# Substitutions in a nanobody modelled against a YlbF family regulator

Target, a bacterial YlbF family regulator: MSEVERLTDELCRAIRTSREYAEYKEAYKILEQYPGLLRETNELRRQNFELQNSEDSDGMFDRVETFRKNYAELRKHQEVSDFLQAELCLARMVQSIGNAVTGCLDMNVDFLD

Starting nanobody: QVQLQESGGGLVQAGDSLRLSCAASGRTVNFKGWGWFRQAPGKEREFVAASRDKNKYADSVKGRFTISRNNAKNTVYLQMNSLKPEDTAVYYCVALGSDREDGEPYPILRVYWGQGTQVTVSS

Predicted structure:
């Protein structure tokens, strides 16, 4: 096992035992107790993915406005808001790690010009 | 804050052409689409054109209006040919931006509106 592989395993272990991951798991467990809210949350997350990646311009402003209205209503539920906040905190930690990993390299990217 | 500013409006005669521009400034977001709406006095705002990977036009302007954009400049254009008095309205630029807002675990889309530019077509 290379030194890089060993440290990667240690990092993954640290992430799995982190406060951020524990809070995410707990918030999800609480949200699961409300299957209707969980389904609505998953539906709106899927809709956001579709809106972000759609190539279709037909009615796109109306669809986004409707999505944002429904999302705001769903976020009034504390269990949903707590889950989304816990997810944000976990995502920020993971993104920070990713940025540190890629940022430690001086890679030539002139082909992207 | 994201700001959209329209320009190029004015008074023209029926049959004339006019080119509207709209530039985004302020906070950087990932713009996913652009469009134009218009509102005539005493009427509700109506869709004119939208541009993403595919363009869409209101039936009343098809063949006369062309939406285009310069993504490098965060600018959208509306070329309006064969103008009619019925085209008289305030024209609003609109954009879809994707951004990570406070409290959101992932980027979400938002609609941004410009302040409008007057187009008047006399007969």

The site was mostly helical, with a loop carrying target Glu55, Ser57 and Asp58. The nanobody's CDR2 met this loop, while its CDR3 covered a hydrophobic patch (target Met60, Phe61 and Val64) and reached target Arg68, Tyr71 and Arg75. Residues are numbered sequentially along each chain, not by an antibody scheme.

All structures and outcomes here were computed, not measured in a laboratory. Each mutant was built from, and compared with, the best design so far.

## Asp53Lys/Pro107Leu

Predicted binding after Asp53Lys/Pro107Leu remained comparable. In CDR2, Lys53 removed a like-charge pairing with target Glu55 but formed no salt bridge. In CDR3, Leu107 kept proline's backbone hydrogen bond to target Asn48 and lost the one to Gln52. The effects may have cancelled, and neither substitution was kept.

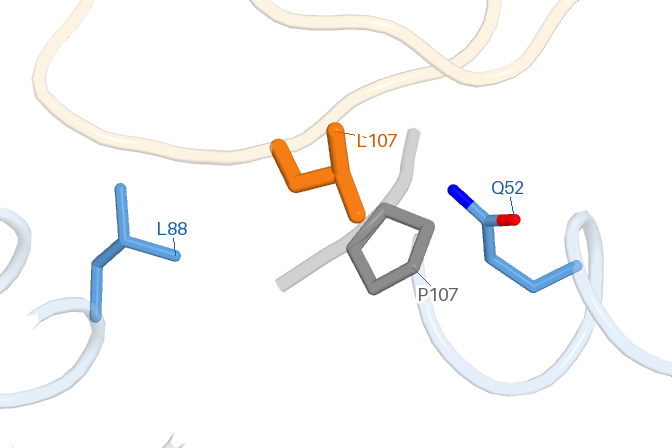
Pro107Leu near target Gln52 and Leu88, with the old side chain gray, the new one orange and target residues blue. Throughout, dashed lines are the polar contacts of just the one model drawn; the text goes by what most predictions agree on, which may be fewer bonds.

## Ser98Glu

The Ser98Glu mutant seemed, in the model, to bind more strongly and became the best design so far. CDR3's Ser98 had hydrogen-bonded to target Gln52, which glutamate only grazed. Binder Lys56 gained packing against target Asp58, but binder Glu101 lost its salt bridge to target Arg68. These contacts did not explain the gain.

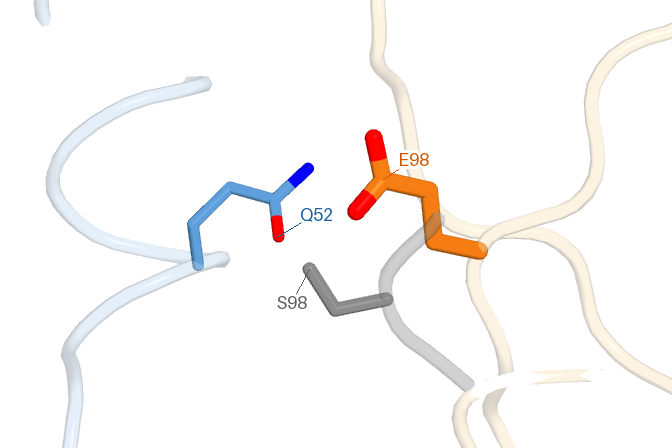
Ser98Glu beside target Gln52.

## Arg52Tyr

Arg52Tyr was predicted to leave the nanobody binding far less tightly, and was discarded. CDR2's Arg52 had hydrogen-bonded to the backbone of target Leu51, Gln52 and Ser54 and packed against Met60. The mutant could not be placed reliably; perhaps a rigid ring did not fit where flexible arginine had.

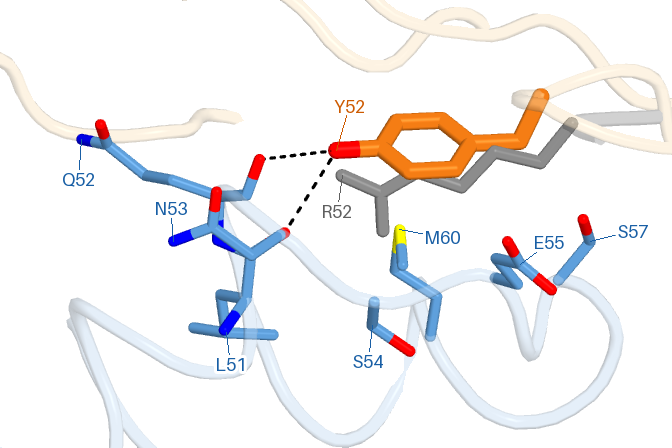
Arg52Tyr near target Leu51, Gln52, Ser54 and Met60.

## Gly33Lys

Computed binding deteriorated sharply after Gly33Lys, so glycine stayed. This CDR1 residue had only brushed target Met60, and the mutant had no dependable pose. A long, charged side chain may have crowded the edge of the hydrophobic patch.

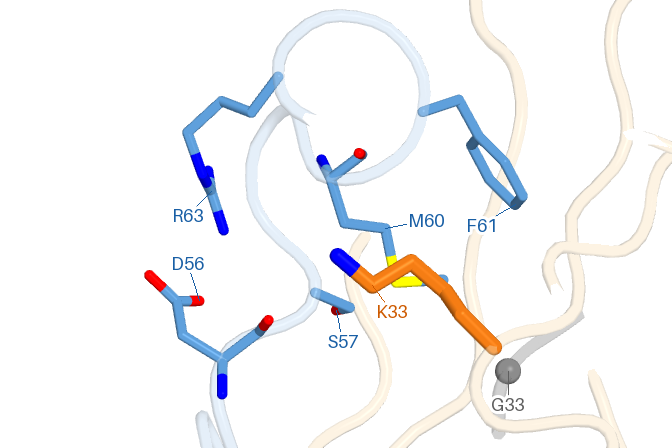
Gly33Lys, laid onto the earlier design's pose, near target Met60 and Phe61.

## Arg52Gly

The Arg52Gly mutant appeared to bind more strongly in the prediction and was carried forward. Glycine gave up arginine's hydrogen bonds and scarcely reached target Ser57. Binder Lys32, however, gained a hydrogen bond to the backbone of target Gln52, and binder Arg100 no longer sat near the like-charged target Arg92. Together with the tyrosine result, this suggested that space at binder position 52 was worth more than arginine's contacts.

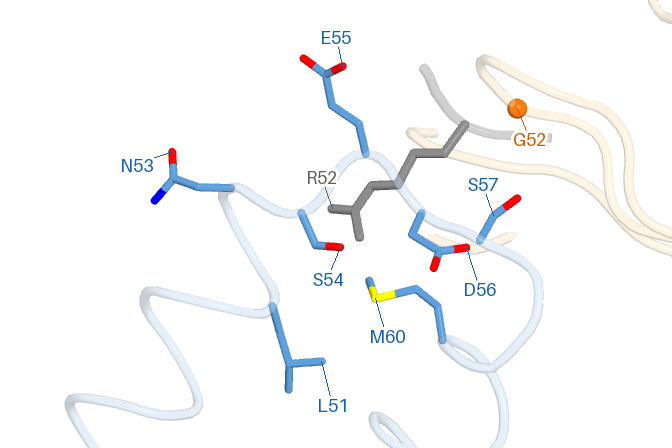
Arg52Gly near target Leu51, Ser54, Ser57 and Met60.

## Lys32Ile/Asp53Tyr/Pro107Thr

Lys32Ile/Asp53Tyr/Pro107Thr was expected to loosen binding greatly and was dropped. No reliable pose emerged. Isoleucine could not reproduce the hydrogen bonds from CDR1's Lys32 to the backbone of target Gln52 and Ser54. Yet tyrosine also added bulk beside target Glu55, and threonine removed proline's rigidity near target Asn48, so the cause was not isolated.

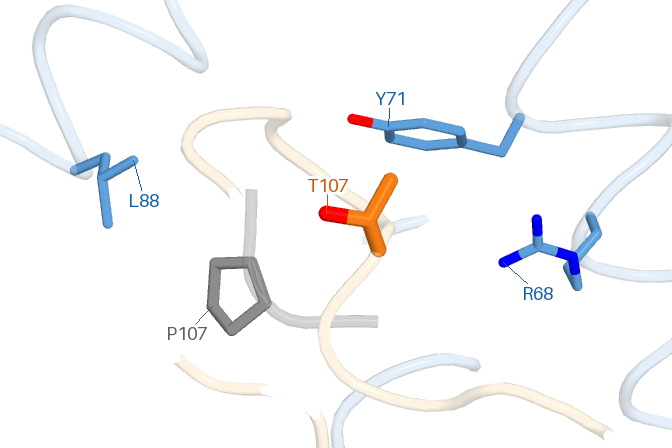
Pro107Thr, laid onto the earlier design's pose, near target Arg68, Tyr71 and Leu88.

## Glu104Tyr

Modelled binding after Glu104Tyr stayed much the same, and the mutant was not adopted. CDR3's Glu104 had packed against and hydrogen-bonded to target Tyr71. Tyrosine packed against target Asn48, Phe67 and Tyr71, bonding to the last through its backbone. Binder Asp99 lost a salt bridge to target Arg68, and binder Tyr106 left target Tyr71 and Leu84, suggesting an even trade.

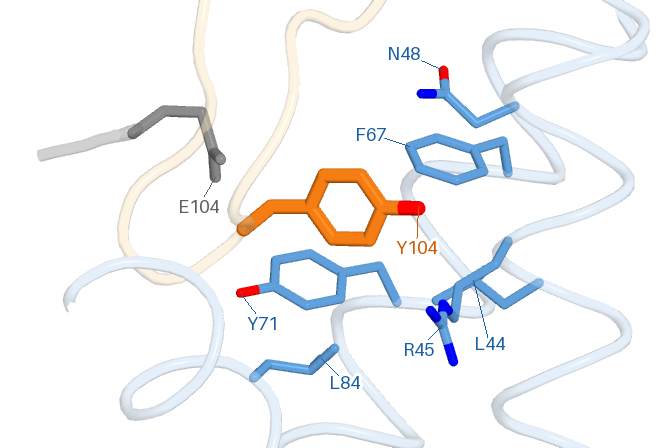
Glu104Tyr near target Asn48, Phe67 and Tyr71, with the old binder laid onto the new pose.

## Lys32Met/Glu104Trp

The Lys32Met/Glu104Trp mutant seemed to bind far less strongly in the model and was set aside. It had no trustworthy pose. Methionine lacked the amino group with which Lys32 bonded to the target backbone, and tryptophan may have been too large beside target Tyr71. Both mutants lacking Lys32 had fared badly, although each carried other substitutions.

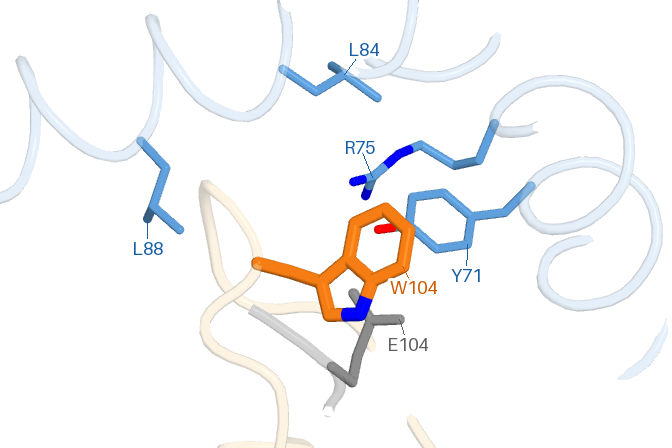
Glu104Trp, laid onto the earlier design's pose, near target Tyr71, Arg75 and Leu84.

## Leu96Phe/Tyr106Trp

Leu96Phe/Tyr106Trp was predicted to weaken binding severely, and neither substitution was retained. In CDR3, Leu96 had rested on target Met60, Phe61 and Val64, while Tyr106 had packed against target Tyr71 and Leu84 and hydrogen-bonded to Glu87. The mutant was not positioned with confidence. Either larger side chain might have overfilled its site.

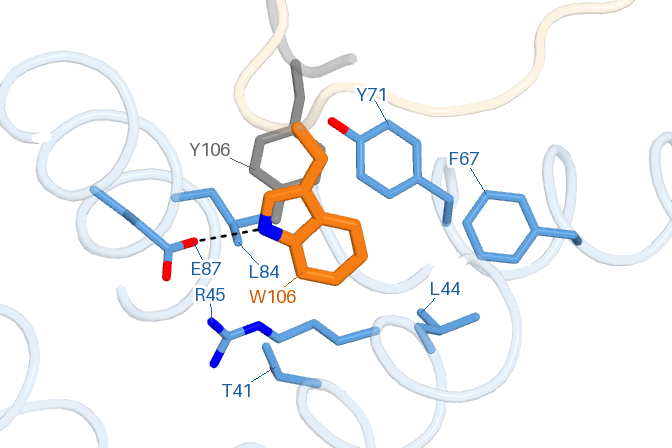
Tyr106Trp near target Tyr71, Leu84 and Glu87.

## Asp53Arg/Pro105Gly

Predicted binding improved after Asp53Arg/Pro105Gly, making this the best design so far. Arg53 turned the like-charge pairing with target Glu55 into a salt bridge. Gly105, like proline, hardly contacted target Leu88 and Arg92, but may have loosened CDR3: binder Glu104 gained a backbone hydrogen bond to target Gln85 and stopped packing against Tyr71. Either substitution could have contributed.

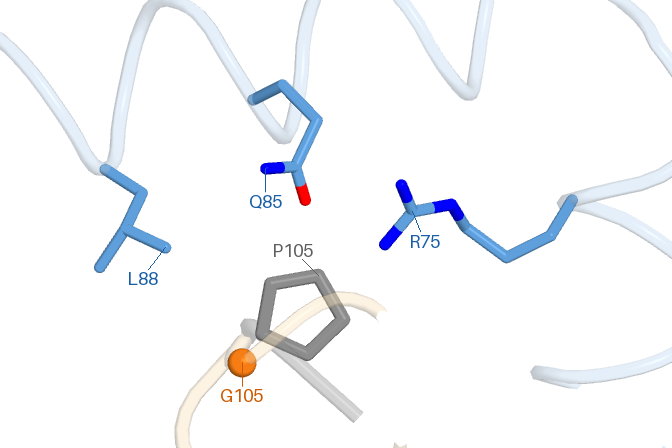
Pro105Gly near target Arg75, Gln85 and Leu88.

## Gly105Arg/Tyr106Ile

The Gly105Arg/Tyr106Ile mutant appeared, by computation, to bind far less strongly and was discarded. Its placement was uncertain. Arginine may have brought unwelcome charge near target Arg92. Isoleucine could not supply tyrosine's hydrogen bond to target Glu87, and had no ring to lay against Tyr71, Leu84 and Leu88.

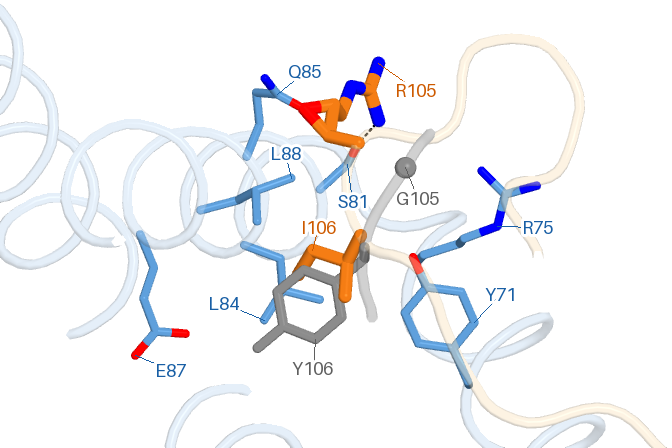
Gly105Arg/Tyr106Ile near target Tyr71, Leu84, Glu87 and Leu88.

## Arg110Lys

Arg110Lys was expected to leave binding about as tight, and was not adopted. Both residues at this CDR3 position packed against target Arg68 despite sharing its charge, as suited a swap between long, flexible, basic side chains.

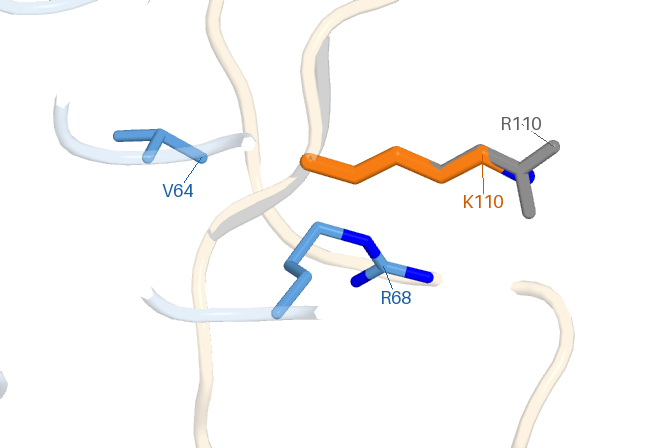
Arg110Lys near target Val64 and Arg68.

## Arg110Tyr

Computed binding after Arg110Tyr deteriorated markedly, so arginine stayed. Tyrosine still packed against target Arg68 and removed the like-charge pairing. However, binder Asp99 lost its salt bridge to Arg68, and binder Glu104 lost its salt bridge to target Arg75 and backbone hydrogen bond to Gln85. The ring may have displaced CDR3, costing more than the relief of repulsion returned.

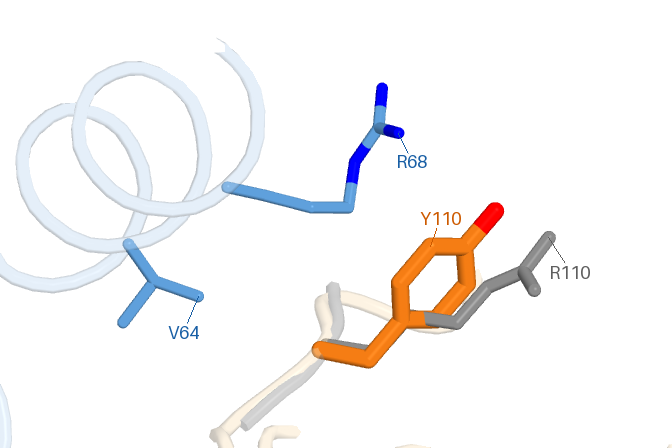
Arg110Tyr near target Val64 and Arg68.

## Leu96Ile/Glu104Tyr/Arg110Lys

The Leu96Ile/Glu104Tyr/Arg110Lys mutant seemed to bind more strongly in the model, and all three substitutions were carried forward. Ile96 still covered target Met60, Phe61 and Val64. Tyr104 exchanged the salt bridge to target Arg75 for packing against Arg75 and Gln85, and Lys110 packed against target Arg68 without the close approach of charges. Binder Arg53 and Lys54 gained backbone hydrogen bonds to the target loop, while some hydrogen bonds elsewhere disappeared.

Glu104Tyr (in an earlier background) and Arg110Lys had each been neutral alone. The gain could therefore have come from Ile96 or from the combination.

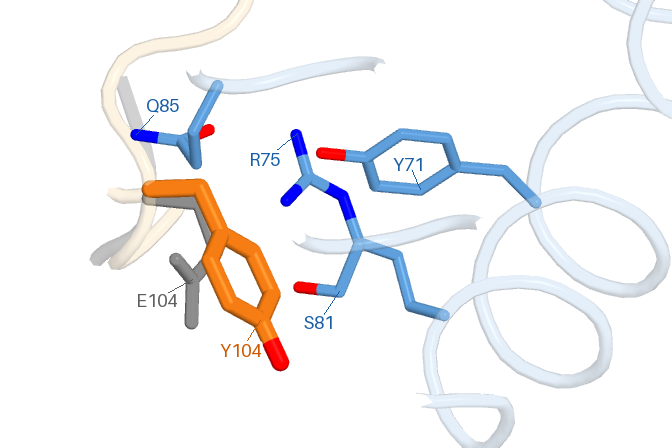
Glu104Tyr near target Tyr71, Arg75 and Gln85.

## Gly52Asp/Arg53Asn/Val111Lys

Gly52Asp/Arg53Asn/Val111Lys was predicted to leave binding far looser and was dropped. Asp52 hydrogen-bonded to target Ser57, but Asn53 lost arginine's packing and backbone hydrogen bond with target Glu55. In CDR3, Lys111 formed a salt bridge to target Glu65 but lost valine's contact with Val64. The new polar bonds perhaps could not offset lost packing and added charge beside the hydrophobic patch.

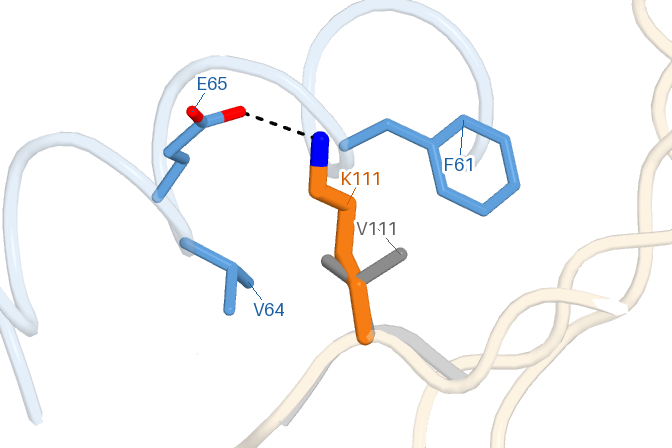
Val111Lys near target Phe61, Val64 and Glu65.

## Lys54Ser

Modelled binding remained comparable after Lys54Ser, and lysine was retained. This CDR2 position hydrogen-bonded to target Ser57 through its backbone in both designs, which probably made the side chain unimportant.

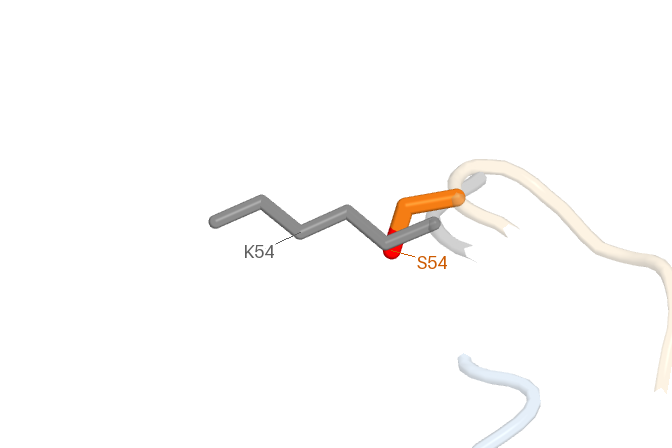
Lys54Ser, with no target residue close enough to be drawn.

## Lys56His

The Lys56His mutant appeared to bind about as strongly in the prediction and was not adopted. At this CDR2 position, histidine kept lysine's packing against target Ser57 and Asp58 but lost the salt bridge to Asp58. Binder Lys32 gained hydrogen bonds to the backbone of target Leu51 and Ser54, possibly compensating.

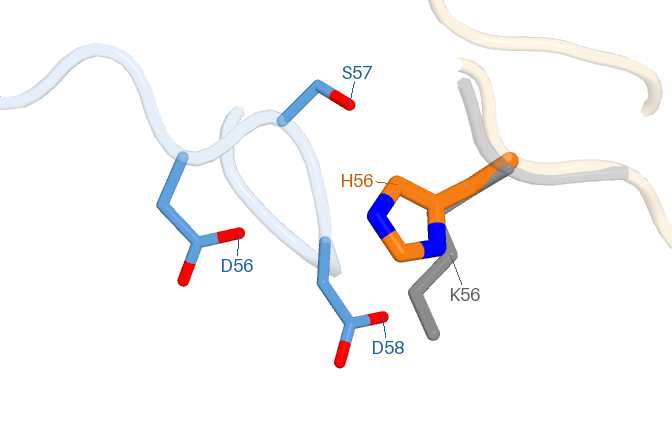
Lys56His near target Asp56, Ser57 and Asp58.

## The final design and what the target favored

The best design overall carried Arg52Gly/Asp53Arg/Leu96Ile/Ser98Glu/Glu104Tyr/Pro105Gly/Arg110Lys. It had a confidently modelled interface and was predicted to bind far better than the starting nanobody.

Final nanobody: QVQLQESGGGLVQAGDSLRLSCAASGRTVNFKGWGWFRQAPGKEREFVAASGRKNKYADSVKGRFTISRNNAKNTVYLQMNSLKPEDTAVYYCVAIGEDREDGYGYPILKVYWGQGTQVTVSS

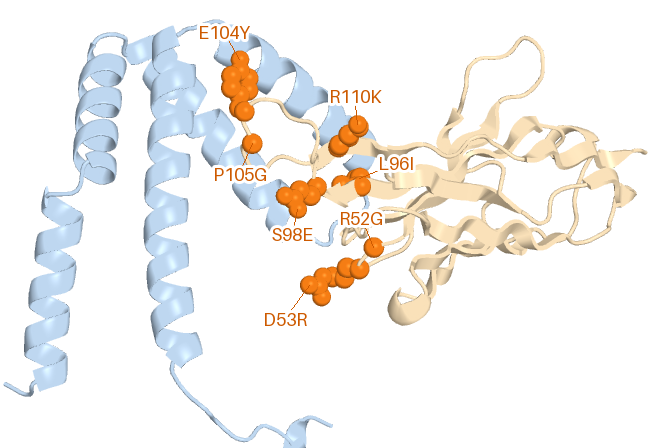
The final complex, with the target pale blue, the binder pale orange and side chains that differ from the start as orange spheres.

The predictions favored hydrophobic cover for target Met60, Phe61 and Val64, shared among binder Phe37, Val94, Ile96, Leu109 and Val111. Further along the site, they favored binder Tyr106, packed against target Tyr71, Leu84 and Leu88 and bonded to Glu87. Target Arg68 was met by an acid at binder position 99 and a flexible basic residue at 110, while Arg75 accepted glutamate or tyrosine at 104.

Around the target loop, the preferred arrangement had binder Lys32 bonding to the backbone of target Gln52, Arg53 against target Glu55, and glycines at binder positions 33 and 52. Binder positions 54 and 56 tolerated the replacements tried.

The clearest things to avoid, by prediction, were lysine at binder position 33 and tyrosine at 52 or 110. Replacing binder Lys32 or Tyr106, enlarging residue 96 and putting a charge on 111 also looked unfavorable, although these were tested only alongside other substitutions.